Q: The target is a NUDIX domain-containing protein from Actinomycetota: MGGRAVAVLGVNAVILGSDGRVLLALRDRPPIWNLPGGSVEPGETPWDAAVREVREEVGLDVAVDRLAGVYDRSPDGDPVLVFACRVFSGEPATSAEAVRVDWFDPSDLPSAINPYQPQRIADAVGAGPAAVLRHQPGPAVRELYPDP

The starting design is a 69-residue minibinder: MSASDRADRAFRDGLLRVVRELARNYGLDEDELVRAFERAIDGKSREDALAVLVALIEALEAEYRRRRR

Co-folded model of the target and the binder:
Amino acid sequence: MGGRAVAVLGVNAVILGSDGRVLLALRDRPPIWNLPGGSVEPGETPWDAAVREVREEVGLDVAVDRLAGVYDRSPDGDPVLVFACRVFSGEPATSAEAVRVDWFDPSDLPSAINPYQPQRIADAVGAGPAAVLRHQPGPAVRELYPDP
Amino acid sequence: MSASDRADRAFRDGLLRVVRELARNYGLDEDELVRAFERAIDGKSREDALAVLVALIEALEAEYRRRRR
């Protein structure tokens, strides 16, 4: 085995409202819209992590309907699992990590969005029966939008 | 080494990193799971190796849920 850092497995939640819109969270630095998500913590499954991150960031209780895809960021980042989710209770709320929270039409996403995530949203909305597998190499969002 | 060979190596190393992280997350022996996965993807195309990974992820979650019921 070559020299390697300990990987951090990431998750994103594509939360679909009853009208088919997707919930996004605006981060403060950089001020870019993102899917709710984060790292899987020790002792936690990716499914549990998606539910936890949604609650922490946007105040909702969700159920995971399916694994929508696996996104290989190599060599530039850690892999991300994307889940299609539905709300079962709560109201969207802001948090320390989400200064705004809002619903967007998947066909009319904000231009200031994490550039890897439109494809992840499309995959989750597009509803093939099997999880998609994609390679999304490239710089971290912070590198694309450096602080002035 | 060609750019194609470097990309293939990076891809496979990424899969192995994911499998190791999954083992930690599900409380399994890391080296055993990685070795089993390596054997399962030996000789497979990139697409087929990713399909093995997805199957593994879903199987781990299904087993985890069964044990917690």
């Amino acid at each position: 085995m070559g020299g390697r850092a300990v990987a951090v497995l990431g998750v994103n939640a594509v939360i679909l409202g009853s009208d088919g819109r997707v919930l996004l969270a605006l981060r403060d630095r950089p001020p870019i819209w993102n899917l709710p998500g984060g790292s899987v913590e020790p002792g936690e499954t990716p499914w549990d992590a998606a539910v936890r991150e949604v609650r922490e960031e946007v105040g909702l209780d969700v159920a995971v309907d399916r694994l929508a895809g696996v996104y290989d960021r190599s060599p530039d980042g850690d892999p991300v699992l994307v889940f299609a989710c539905r709300v079962f209770s709560g109201e969207p709320a802001t948090s320390a990590e989400a200064v705004r929270v809002d619903w967007f039409d998947p066909s009319d996403l904000p231009s200031a969005i994490n550039p890897y995530q439109p494809q992840r949203i499309a995959d989750a909305v597009g509803a093939g029966p099997a999880a998609v597998l994609r390679h999304q190499p490239g710089p971290a969002v912070r590198e694309l939008y450096p602080d002035p | 080494m060609s750019a194609s060979d470097r990309a293939d190596r990076a891809f496979r190393d990424g899969l192995l990193r994911v499998v190791r992280e999954l083992a930690r997350n599900y409380g399994l022996d890391e080296d055993e799971l990685v070795r089993a996965f390596e054997r399962a993807i030996d000789g497979k195309s990139r697409e087929d190796a990713l399909a093995v990974l997805v199957a593994l992820i879903e199987a781990l979650e299904a087993e985890y849920r069964r044990r917690r019921r």

Where do the two meet?

A: The binder's first helix lies against target Ala7, Val8, Leu9, Thr45, Pro46 and Pro79. Its third helix meets target Thr45, Trp47, Asp48, Leu81, Leu133 and His135. All structures and effects on binding here are computed, so they are plausible estimates rather than measurements.

Q: Each candidate is compared with the best design so far, initially the starting one. Is the binder replacement Glu61Asp bad news for binding?

A: Yes, it is predicted to be very bad news. Glu61, in the third helix, rests against target Trp47. Aspartate keeps the charge but is one carbon shorter, and the binder can no longer be placed reliably, so reach may matter here.

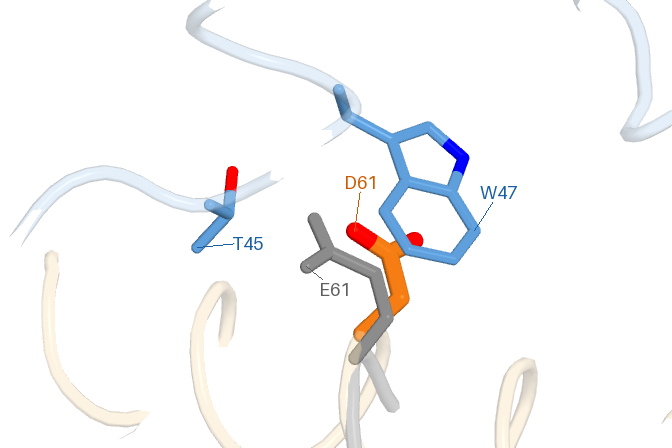
Glu61Asp beside target Thr45 and Trp47, with the old side chain gray, the new one orange and target residues blue. Only one of the repeated predictions is pictured each time, with dashes for its possible hydrogen bonds; the description keeps to bonds found in a majority of the models.

Q: Explain what Gly14Trp does to binding.

A: It enhances predicted binding and is carried forward. Gly14, in the first helix, has no lasting contact, whereas tryptophan reaches target Asp72, Ser74 and Pro79. The large ring probably covers surface that glycine leaves bare, and replacing glycine may also steady the helix.

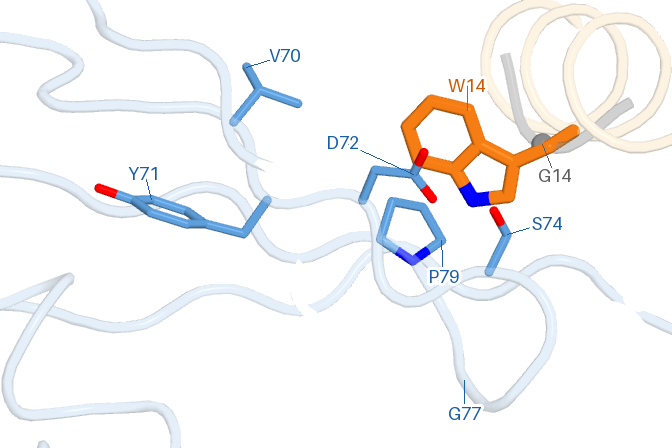
Gly14Trp with target Val70, Asp72, Ser74 and Pro79.

Q: Does Asp42Glu favour or disfavour binding?

A: It does neither in the prediction, and is not kept. Position 42 lies in a binder loop, where neither acidic side chain engages the target.

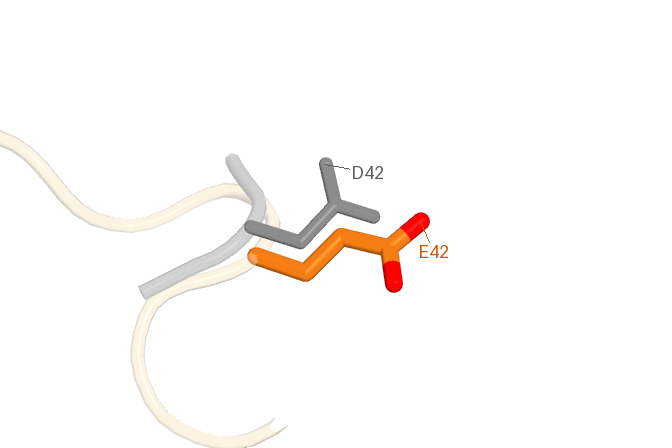
Asp42Glu, with no target residue near enough to draw.

Q: Is Arg24His/Glu61Tyr bad news?

A: Yes, predicted binding is far worse. In the first helix, Arg24 sits near the like charge of target Arg4, which histidine might relieve, while tyrosine puts a bulky ring where Glu61 meets target Trp47. The candidate has no dependable placement, and the two effects cannot be separated.

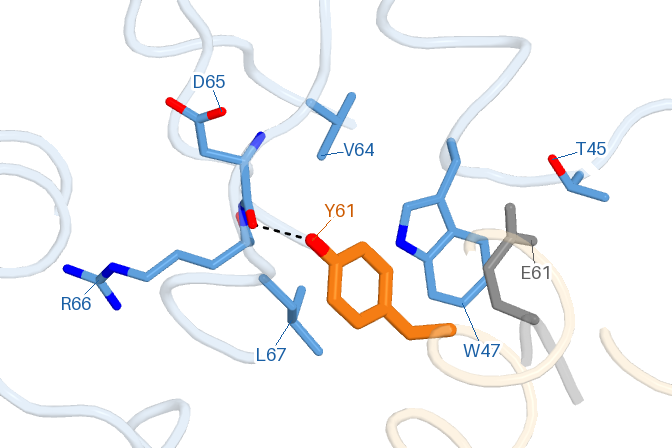
Glu61Tyr with target Thr45, Trp47 and Val64 through Leu67.

Q: What does Phe11Tyr do to binding?

A: It impairs modelled binding. Phe11, in the first helix, only grazes target Asp72, and tyrosine finds no stable partner for its added hydroxyl. Binder Trp14 trades target Ser74 for Val70, Leu133 and a hydrogen bond to Asp72. Meanwhile, binder Leu22 and Val54 lose target Leu9 and Val70 respectively, which may outweigh those gains.

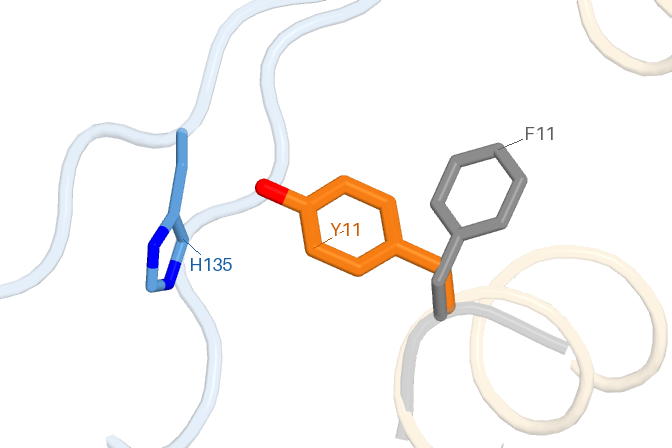
Phe11Tyr near target His135, with the old binder laid onto the new pose.

Q: Comment on whether Asn25Gln/Glu61Gln favours binding.

A: It is predicted to disfavour binding strongly. Asn25, in the first helix, brushes target Leu9 and the loop from Val40 to Thr45. One replacement lengthens that side chain, and the other removes the charge beside target Trp47. No reliable arrangement emerges, and either could be responsible.

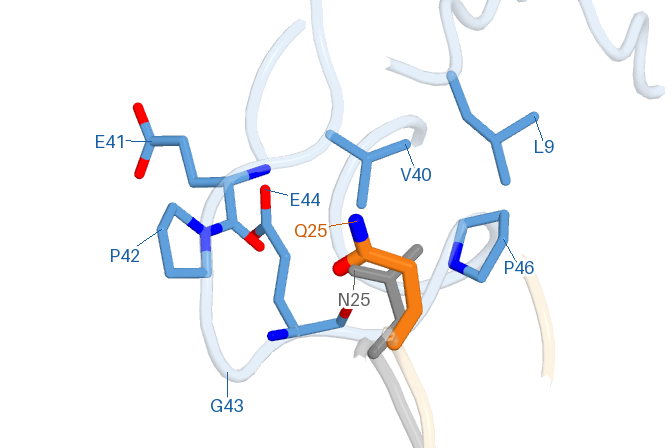
Asn25Gln with target Leu9, Val40 through Glu44, and Pro46.

Q: May I ask whether Glu61Met is bad news?

A: Yes, very bad news for computed binding. Methionine could in principle lie against target Trp47 as glutamate does, yet the binder's position becomes uncertain. A long, greasy side chain is apparently not enough.

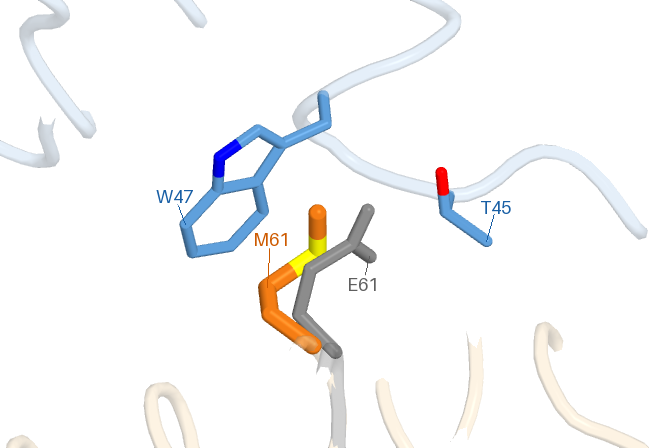
Glu61Met with target Thr45 and Trp47, the variant laid onto the earlier design's pose.

Q: Explain what Trp14Arg/Glu61Asp does.

A: It leaves predicted binding about unchanged and is not adopted. In place of tryptophan's contacts with target Asp72, Ser74 and Pro79, Arg14 hydrogen-bonds to the backbone of target Pro75 and Gly77 and forms a salt bridge with Asp78. Asp61 stays against target Trp47. Elsewhere, binder Leu22 moves from target Leu9 to Pro46, and binder Leu50 loses target Leu133. The new polar links may offset the losses.

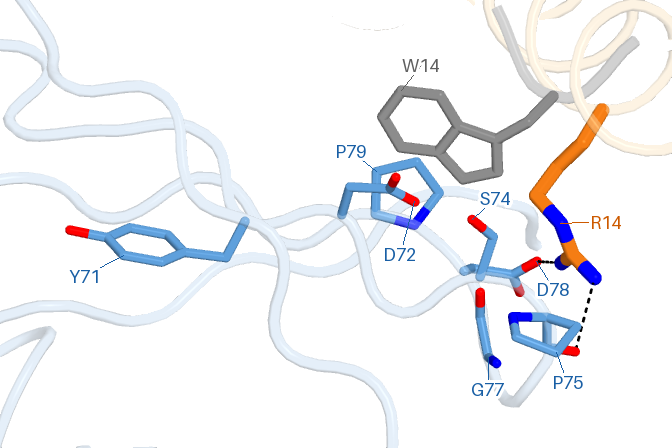
Trp14Arg with target Asp72, Ser74, Pro75, Gly77, Asp78 and Pro79.

Q: Does Glu21Gln/Tyr26Thr favour or disfavour binding?

A: It greatly disfavours modelled binding. Both positions are in the first helix. Gln21 keeps target Ala7 and Leu9 and adds Val6, but Thr26 gives up tyrosine's hold on target Thr45 and Pro46 and only skims Trp47. Binder Ile57 also leaves Trp47 for target Leu67. Losing the ring is a plausible cause, though it is not tested alone.

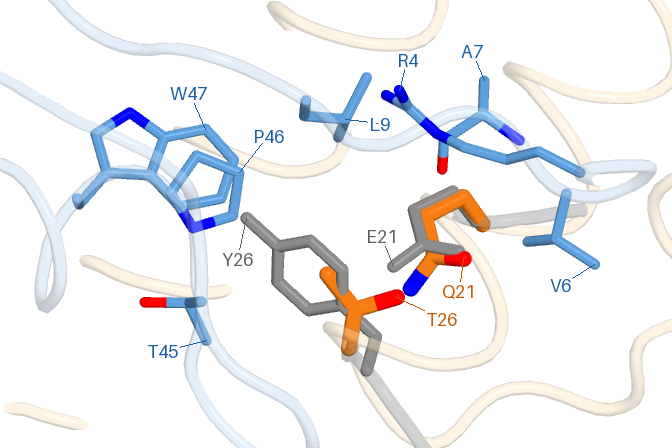
Glu21Gln/Tyr26Thr with target Val6, Ala7, Leu9, Thr45, Pro46 and Trp47.

Q: Is Glu47Gln/Arg68Lys bad news?

A: No, it is predicted to be neither good nor bad, and is not kept. In the third helix, position 47 loses a faint contact with target Leu133, and position 68 loses its salt bridge to target Asp48. That bridge seems dispensable here, although a new hydrogen bond from binder Trp14 to target Asp72 may compensate.

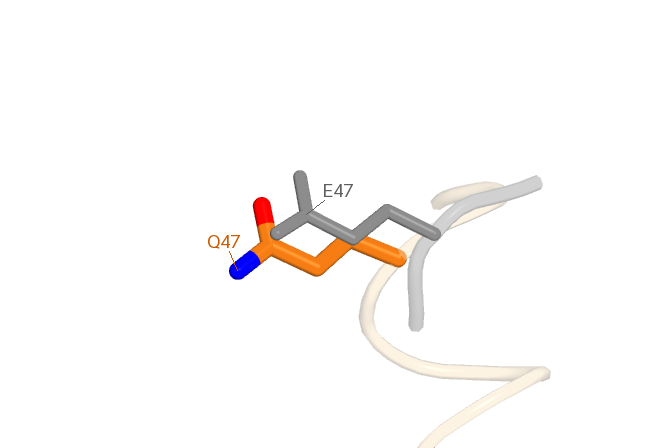
Glu47Gln, with no target residue within drawing range.

Q: What does Leu22Val do?

A: It impairs predicted binding. Leu22, in the first helix, sits against target Leu9, which the shorter valine hardly reaches. Looser hydrophobic packing is the likely reason, and valine also suits helices less well.

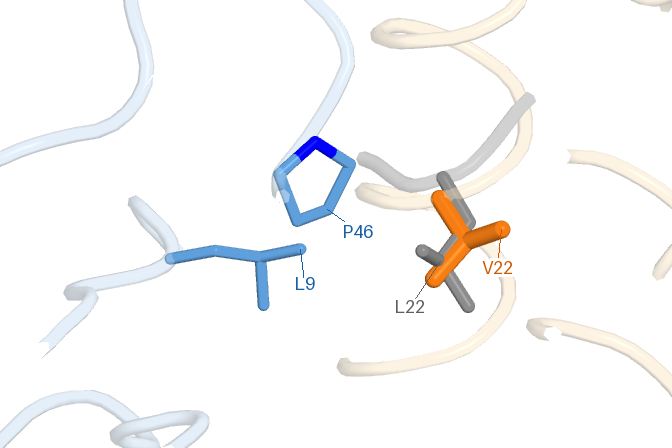
Leu22Val with target Leu9 and Pro46.

Q: With Trp14 in the binder, does Glu61Asp alone favour or disfavour binding?

A: It again strongly disfavours computed binding. Shortening the side chain that meets target Trp47 leaves the binder without a convincing placement, so Trp14 does not make up for it.

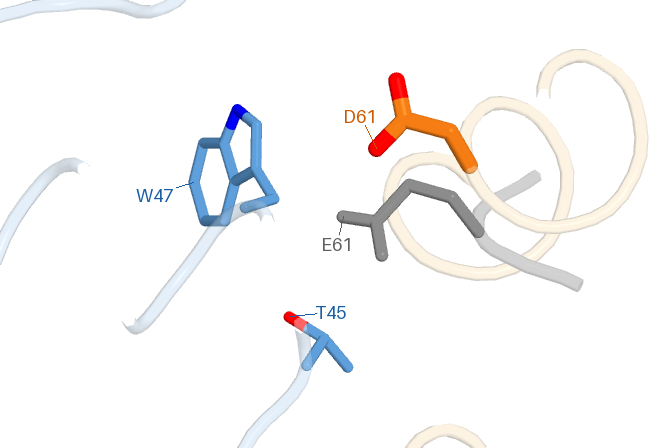
Glu61Asp next to target Thr45 and Trp47.

Q: Is Glu21Ala bad news?

A: No, it is good news for predicted binding, and it joins Trp14 in the best design so far. Glu21 touches target Ala7 and Leu9, while alanine keeps only Leu9, so the contacts alone do not explain the gain. Removing a charge from a hydrophobic patch may help, as may alanine's preference for helices.

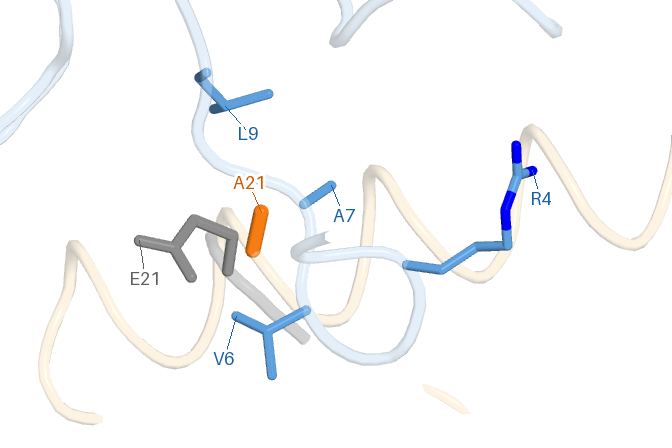
Glu21Ala with target Arg4, Val6, Ala7 and Leu9.

Q: Explain what Asn25His does.

A: It severely impairs modelled binding. Asn25 now hydrogen-bonds to the backbone of target Glu44. Histidine retains that bond and adds contact with target Val40, so the contacts do not account for the drop.

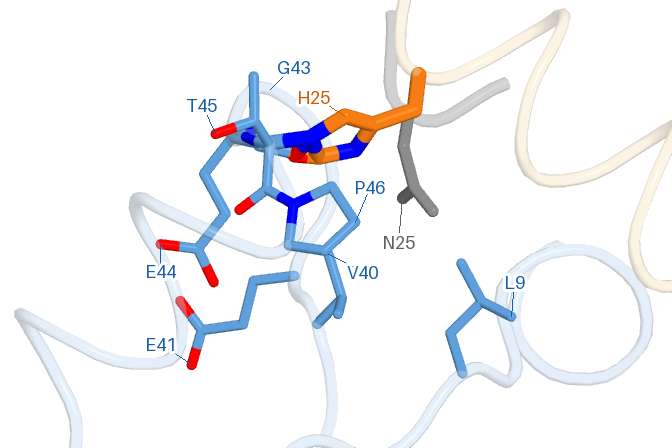
Asn25His with target Leu9, Val40, Glu44 and Pro46.

Q: Comment on whether Tyr26Phe/Glu58Asp favours binding.

A: It is expected to disfavour binding heavily. Phe26 still lies against target Thr45 and Pro46, while Asp58, in the third helix, loses glutamate's light contact with target Trp47 and Leu67. Binder Asn25 loses its bond to target Glu44, and target Leu133 exchanges binder Val54 for Phe11. The missing hydroxyl, the shorter acid or both could be at fault.

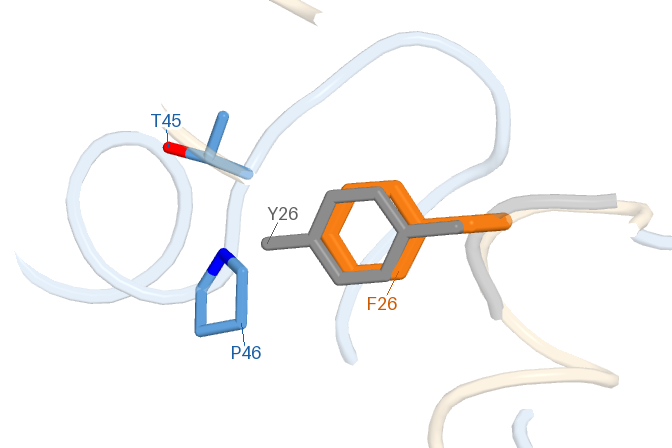
Tyr26Phe with target Thr45 and Pro46, the old binder laid onto the new pose.

Q: Would Glu61Asp/Arg68Met be bad news?

A: Yes, predicted binding is much worse. Asp61 keeps target Trp47 but lacks the hydrogen bond that Glu61 now makes to target Thr45, and Met68 cannot form the salt bridge with target Asp48. The binder shifts, bringing its Phe11 and Leu15 onto target Leu133 and its Trp14 from target Pro79 to His135, while its Tyr26 leaves target Pro46. Losing both polar anchors may be too costly.

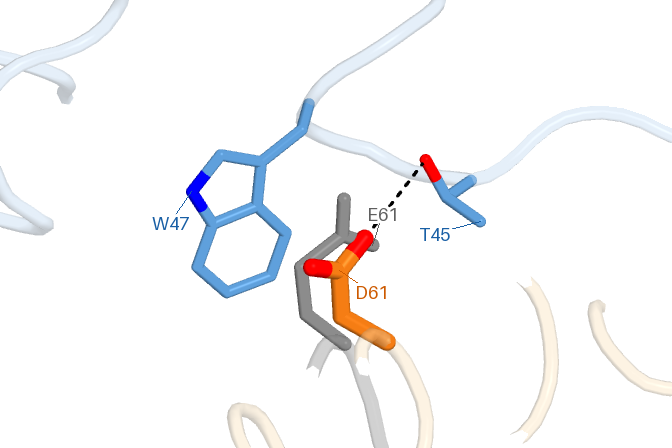
Glu61Asp alongside target Thr45 and Trp47.

Q: What does Leu15Gln/Glu61Asp do?

A: It enhances predicted binding, and both replacements are carried forward. Leu15, in the first helix, has no persistent contact, but Gln15 lies against target Leu133. Asp61 keeps the hydrogen bond to target Thr45 and nestles against both Thr45 and Trp47.

The binder shifts here too. Its Phe11 and Trp14 gain target Leu133, and Trp14 also gains target Arg134 while leaving Pro79. Binder Ala21 and Leu22 release target Leu9. The shorter acid may suit this new seating, but neither replacement can take the credit alone.

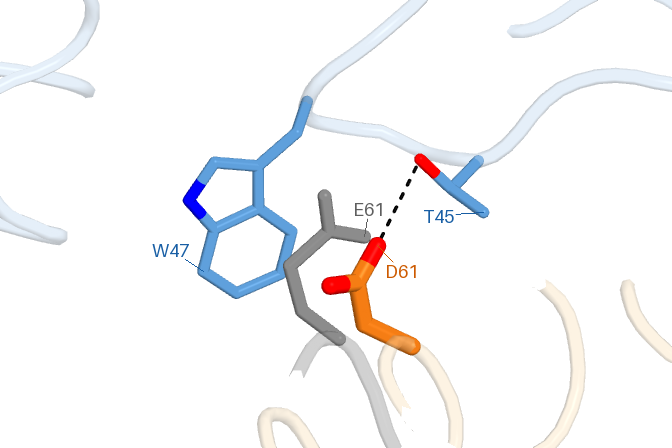
Glu61Asp with target Thr45 and Trp47.

Q: Does Asp61Gln/Tyr64Phe favour or disfavour binding?

A: It does neither in the prediction, and is not kept. Gln61 still touches target Thr45 and Trp47, though the hydrogen bonds from binder positions 61 and 65 to Thr45 disappear. Phe64, in the third helix, covers target Gly43, Glu44 and Thr45 just as tyrosine does. In this arrangement, packing may matter more than those bonds.

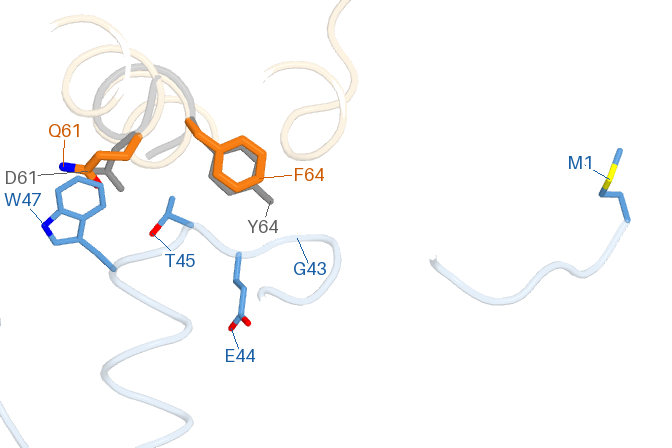
Asp61Gln/Tyr64Phe with target Gly43, Glu44, Thr45 and Trp47.

Q: Is Asn25His/Tyr64Phe bad news?

A: No, it is good news for modelled binding, and both are kept. Asn25 here rests against target Leu9, and histidine adds target Val40 and a hydrogen bond to the backbone of Glu44. Phe64 preserves the contacts with target Gly43 through Thr45. The new contacts point to histidine, but it is not isolated here. Its poor showing earlier suggests that it depends on the shifted pose or on Phe64.

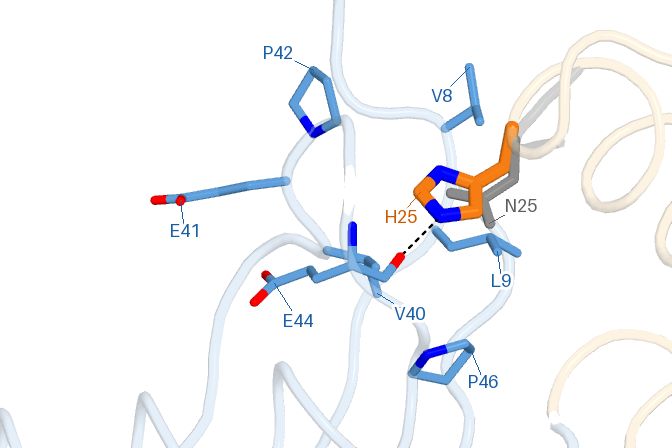
Asn25His with target Val8, Leu9, Val40 and Glu44.

Q: Which design is best overall?

A: The one carrying Gly14Trp/Leu15Gln/Glu21Ala/Asn25His/Glu61Asp/Tyr64Phe. It is predicted to bind far better than the starting design, and its interface is modelled with confidence.

Its sequence is: MSASDRADRAFRDWQLRVVRALARHYGLDEDELVRAFERAIDGKSREDALAVLVALIEALDAEFRRRRR

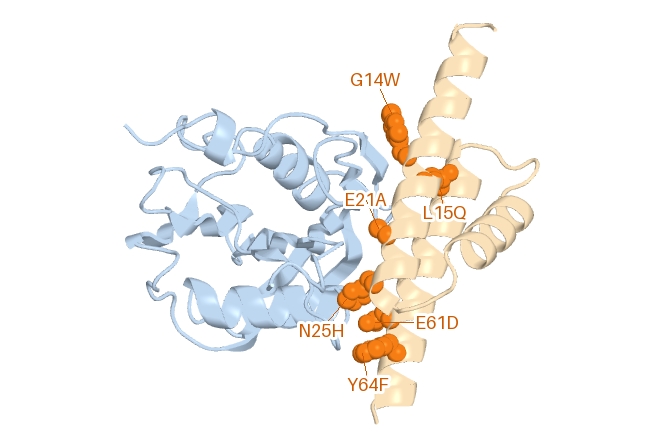
The whole final complex, with the target pale blue, the binder pale orange and side chains that differ from the start as orange spheres.

Q: What does this target want from a binder?

A: Along the first helix, the predictions favour a large aromatic residue at 14, against target Asp72 and Leu133 through His135, with binder Phe11 and Gln15 also around Leu133. Binder Arg17 pairs with target Asp72, and Val18 and a small, uncharged Ala21 meet target Pro79. In the final arrangement, histidine at 25 links target Leu9, Val40 and the Glu44 backbone.

Along the third helix, they favour hydrophobic Leu50 against target Val132 and Leu133, and Ile57 against target Trp47 and Leu67. Position 61 suits a polar side chain fitted to target Thr45 and Trp47, and position 64 an aromatic ring over the neighbouring loop. Binder Arg65 and Arg68 pair with target Asp48, though the latter bridge is not always needed.

The predictions argue against tyrosine at 11, valine at 22 and the paired replacements that remove Tyr26, at least before the pose shifts. They also discourage changing Glu61 on its own. Aspartate at 61 and histidine at 25 each fare badly alone yet belong to the best design, so such replacements are best judged together with their partners and the pose they produce.